Designing a minibinder for a Nitrososphaerota hydrolase

An arginine on one of this hydrolase's helices offers a binder two handholds, its charged side chain and its backbone. The starting design, a 71-residue helical minibinder, uses both. None of these binders has been made or assayed, so every structure and outcome is computed.

Target sequence: MSYLLLVIDFQERLLKHIHGSDDVLRSAVKLIRACRVLGVPIILTEQIKLGETIREVREAAGVEPILKSSFSCVKCEQVRGFLEKIRPKAVILAGIEAHICILQTALDLLELGYRVYIPVDCIGSRRPIDKEVAVQRMISAGAIPTTWETLVYEMLGSAEHEKFREILEIVKSSDS

Starting binder: SPEERRRLFAKLAELRAFAEELAKAATPKQMRELDYLFEQVPNVASAELEIMRDGVAFIELYLEMIRKKQQ

In silico complex, binder last:
């Protein structure tokens, strides 16, 4: 299956206010590293005026973030250009905030006919209730809830996959 | 298919030449990422041509992004 990972607004000024931010960051970095190993294209976004993407995410992803003023990434012309050229069957959403940019992006992608995966351990909001309700809304609209490790093992499909050992190193890593 | 695989490799060669033309405009970080992508993308198994195709499309878009900022 053809995937694209969209990492949304993982900016330091936002992240410091996110409930469970250390766990969200750790899971998101592992997802990014696994997607690079598996050859999944990765796009980063930044909301304008909110500072830089956190270093751990920038370094793991390797690409520069795309600046946007819209909440939905689908309404950003540059992001839309990547989606239209690559034409992934599925889009994976990680980042913040679950109830703003994640939610609006998920709803727009589903309306365009993409399969949407929501690794719930890779998204966050300042208040847990906002994330909880946003996840329910995304599921009701047809998004697929998962976790980063669940999704990565589904992408592997077998312990005989050429990249299995590299993925296992990421899963077992204690850092950070 | 073998024909699609050959087509993807030919496209990668074109994109490598394009990247060389853009080297003066690319930052050192962008050049390191391009080096990674050019090594990684053709390293997928032949049964995973869909992933290789997506990677080739991504490299092309990445290079176009570098070119547009150069204006």

That arginine is target R36. Binder helix 2 runs past it, while helix 3 lies over target P41, F82 and I86. All mutations are in the binder. Each variant is built on and compared with the current lead, initially the starting design.

What does A57→E do in helix 3? Prediction: affinity is much lower, and the lead stays. A57 only grazes target K85 and I86. Glutamate might seem a natural partner for the lysine, but the variant cannot be placed reliably, leaving the cause unclear.

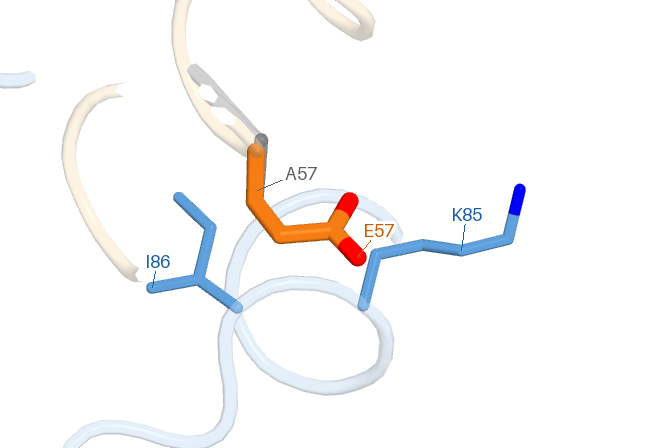
A57→E near target K85 and I86, with the old side chain gray, the new one orange and target residues blue. Throughout, dashed lines are the polar contacts of just the one model drawn; the discussion ignores those that don't recur across predictions.

How does I51→Q, also in helix 3, fare? Prediction: it is strongly deleterious and is dropped. I51 rests against target G39, and with glutamine no dependable complex emerges. Losing a nonpolar contact may hurt in this setting.

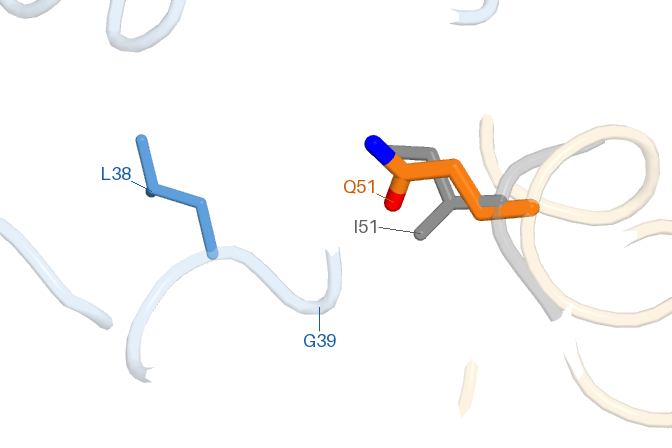
I51→Q near target L38 and G39.

What follows from combining P2→R, D54→E and Y62→R? Prediction: affinity is higher, and this becomes the current lead. Position 2, in helix 1, has no lasting target contact either way. E54, like D54, hydrogen-bonds to target S2 and touches I86. In helix 3, Y62 touches target V63 and hydrogen-bonds to E64; R62 keeps V63, adds F82 and bonds to the E64 backbone. The binder also shifts, its R32 pairing with target E64 as its E33 loses a salt bridge to target R36. No single mutation can be credited.

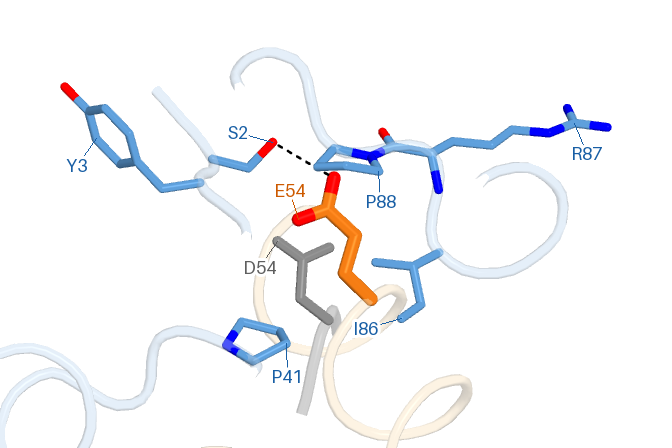
D54→E among target S2, P41, I86 and P88.

What does I51→Q do on this lead? Prediction: it comes out behind and is set aside. I51 now lies against target S2, whereas Q51 finds no stable partner. Binder Q40 also loses its hydrogen bond to the target R36 backbone. A polar side chain left unpaired probably offers little.

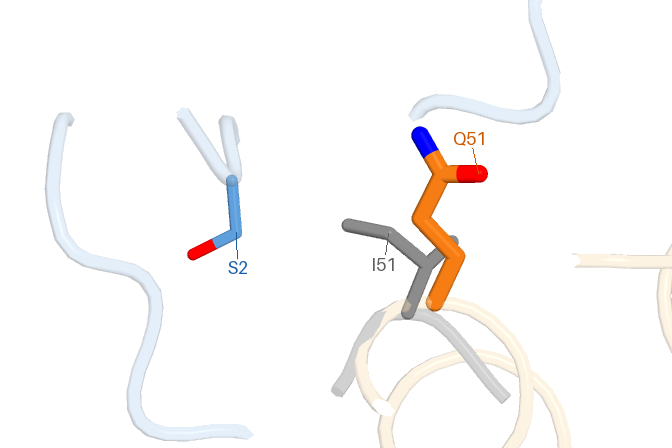
I51→Q beside target S2.

And R32→V, in helix 2? Prediction: affinity is lower, so R32 stays. The arginine forms a salt bridge with target E64, though it is also near the like-charged target R58. Valine merely brushes target G62, suggesting that here the attraction outweighs the repulsion.

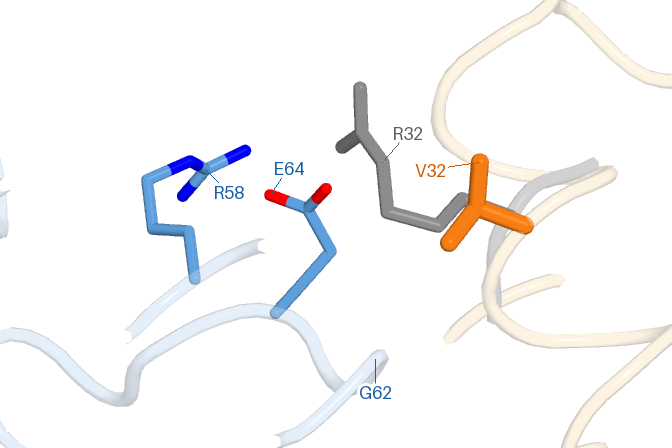
R32→V near target R58, G62 and E64.

How do R32→F, F58→R and M65→A fare together? Prediction: the set is strongly deleterious and is discarded. In helix 3, F58 nestles among target P41, I42, F82 and I86, and M65 touches F82. The variant has no trustworthy placement. Putting charge into that nonpolar patch is a plausible cause, but the R32 salt bridge and the methionine's bulk go too.

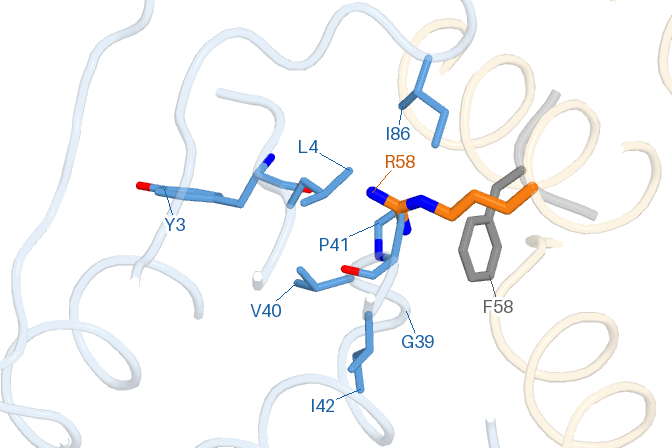
F58→R near target P41, I42 and I86, with the variant overlaid on the earlier design's pose.

What about Q40→W, E50→Y and E54→L? Prediction: the variant falls far behind, leaving the lead unchanged. Q40, in helix 2, bonds to the target R36 backbone; in helix 3, E50 pairs with target K89 and E54 bonds to target S2. The binder no longer docks convincingly, perhaps because more hydrophobic side chains cannot reproduce these polar links.

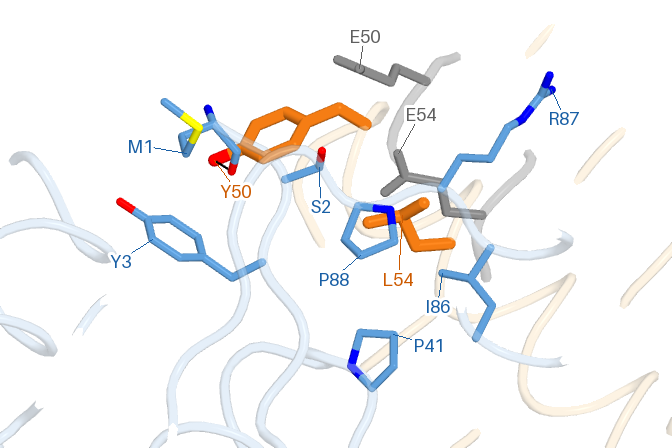
E54→L and E50→Y near target M1, S2, I86 and P88.

Where do K29→R, E33→R and E54→F take the design? Prediction: affinity is far lower, and none is kept. In helix 2, K29 touches target E64, while E33 touches target V63 and bonds to the E64 backbone. The variant's position is uncertain. Phenylalanine cannot retain the hydrogen bond to target S2, though the charge reversal at 33 may matter as much.

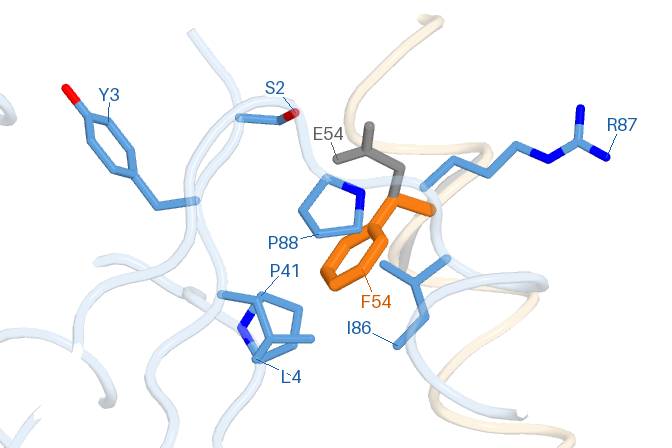
E54→F near target S2, P41 and I86, with the variant superposed on the earlier design's pose.

What is the effect of Q40→H alone? Prediction: it is deleterious, so Q40 remains. Histidine leans on target G39 and gives up the bond to the target R36 backbone. Glutamine's flexible amide seems better placed to reach it.

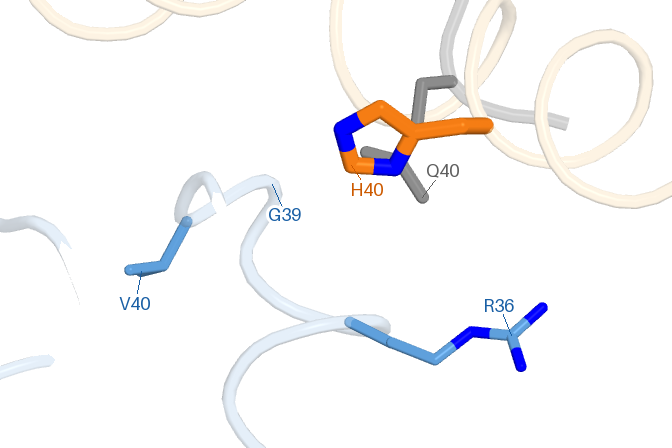
Q40→H near target R36, G39 and V40.

How does the helix 2 pair E33→Q and E39→V compare? Prediction: it comes out far behind and is not retained. Q33 still hydrogen-bonds to target E64 but loses V63. E39 forms a salt bridge with target R36, which valine scarcely reaches, and binder R32 loses its bridge too. New contacts, including a salt bridge from binder K29 to target E64, apparently fail to compensate.

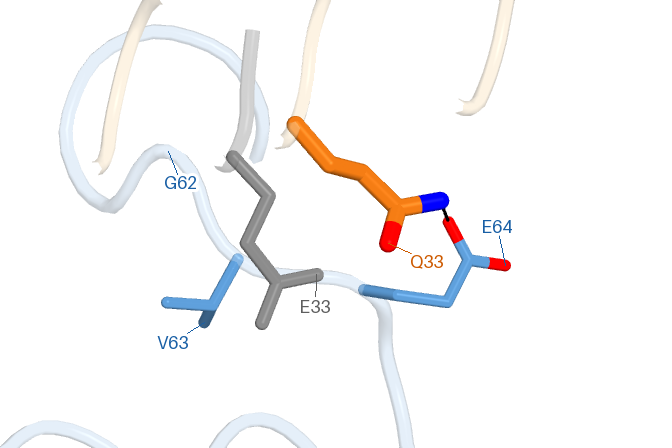
E33→Q beside target G62, V63 and E64.

What happens with E54→D, restoring the starting residue? Prediction: affinity is much higher, making this the current lead. Both acids bond to target S2 and touch I86, so direct contacts do not explain the difference. Aspartate, one carbon shorter, may seat the binder better: binder Y36 gains target A61, Q40 lies against target R36, and K29 replaces R32 in pairing with target E64, while R32 leaves target R58. The earlier triple's gain therefore probably came from its other mutations.

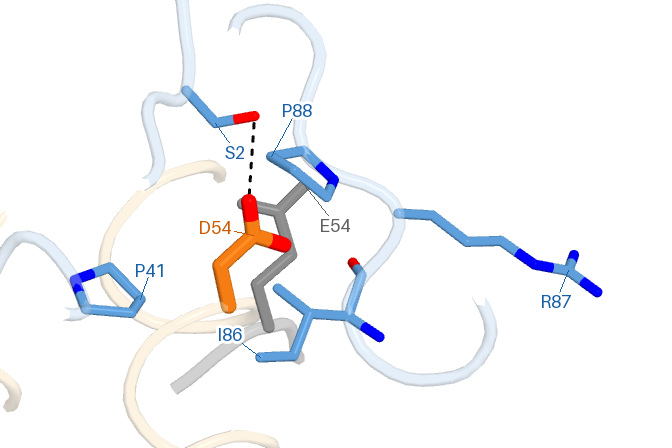
E54→D among target S2, P41, I86 and P88.

What comes of E48→L, I51→M and L61→V? Prediction: together they are strongly deleterious, and the lead holds. E48, in a loop, has no persistent target contact; I51 touches target G39; and L61, in helix 3, spans target F82, K85 and I86. Valine may be too short for that span, but without a credible complex the causes cannot be separated.

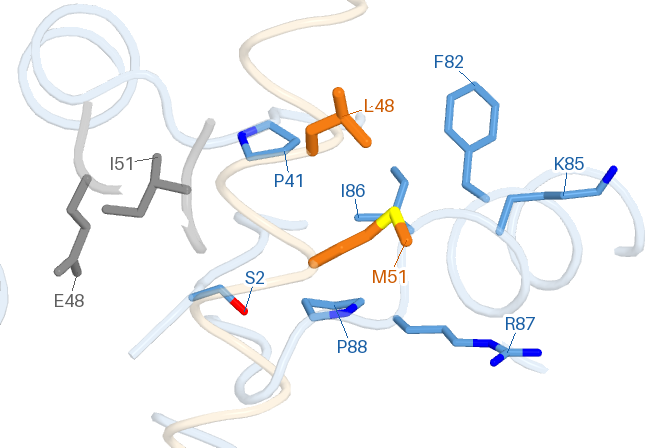
I51→M and E48→L with target S2, P41 and I86, the variant laid over the earlier design's pose.

How do I51→Q and A57→E fare as a pair? Prediction: the variant comes out ahead and becomes the current lead. Q51 trades target G39 for S2 and V40 and hydrogen-bonds to the target Y3 backbone. E57, like alanine, touches target I86, and binder E50 gains target S2. Each mutation was unfavorable alone on earlier leads. Glutamine's finding a partner may explain the reversal, but whether that depends on E57 or on the changed background is unresolved.

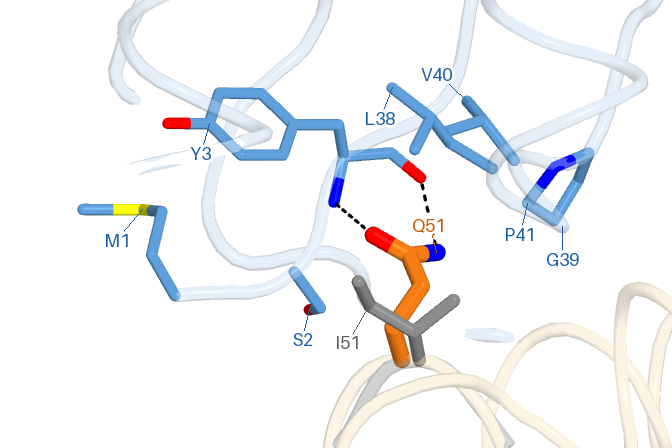
I51→Q near target S2, Y3, G39 and V40.

What about Q40→S, N43→G and D54→E? Prediction: affinity is much lower, and the lead is unchanged. In helix 2, Q40 and N43 both bond to the target R36 backbone, and N43 also reaches target V37 and K163. Serine only skims target R36 and G39, and glycine holds nothing steadily. E54 keeps aspartate's contacts but was the less favored acid before, so any of the three could contribute.

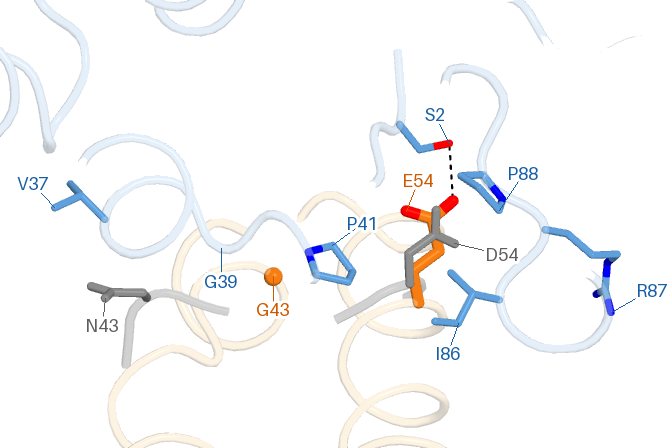
D54→E and N43→G with target S2, V37, G39 and I86.

What do E33→M and E39→P do? Prediction: the pair ranks far behind and is dropped. The binder adopts a different pose, with M33 against target L112 instead of V63 and E64. P39 has no lasting contact, forfeiting the salt bridge to target R36, and proline may also distort helix 2.

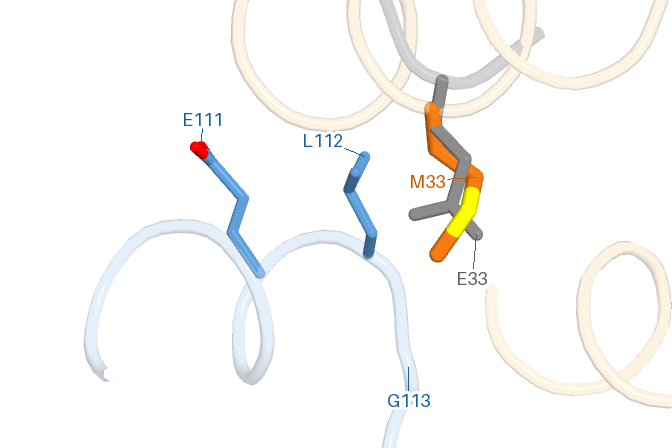
E33→M near target E111, L112 and G113, with the old binder overlaid on the new pose.

The best design overall carries P2→R, I51→Q, A57→E and Y62→R. It has a confidently modelled interface and much higher predicted affinity than the start.

Final binder: SREERRRLFAKLAELRAFAEELAKAATPKQMRELDYLFEQVPNVASAELEQMRDGVEFIELRLEMIRKKQQ

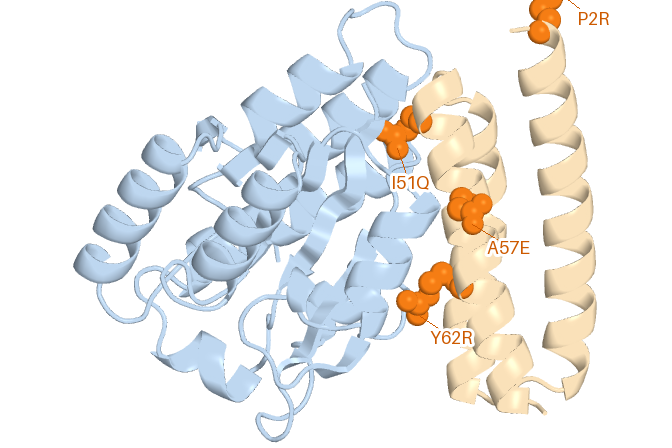
The whole final complex, with the target pale blue, the binder pale orange and side chains that differ from the start as orange spheres.

The predictions favor a nonpolar center with polar links around it. Binder F58, L61 and M65 cover the patch around target F82 and I86, while Y36 and R62 flank target V63. Around target R36, they favor an acid at binder position 39 for the charge and amides at 40 and 43 for the backbone. Near the target's N-terminus, they favor aspartate over glutamate at 54, alongside E50, with glutamine at 51 where it can reach the backbone, so far seen only with E57. Binder K29 and E33 meet target E64.

The predictions disfavor histidine at 40 and, in the lead where it was tried, valine at 32. Charge at 58, a shorter side chain at 61, hydrophobic residues at 54 and loss of the acids at 33 and 39 also look best avoided, though these were seen only in combinations.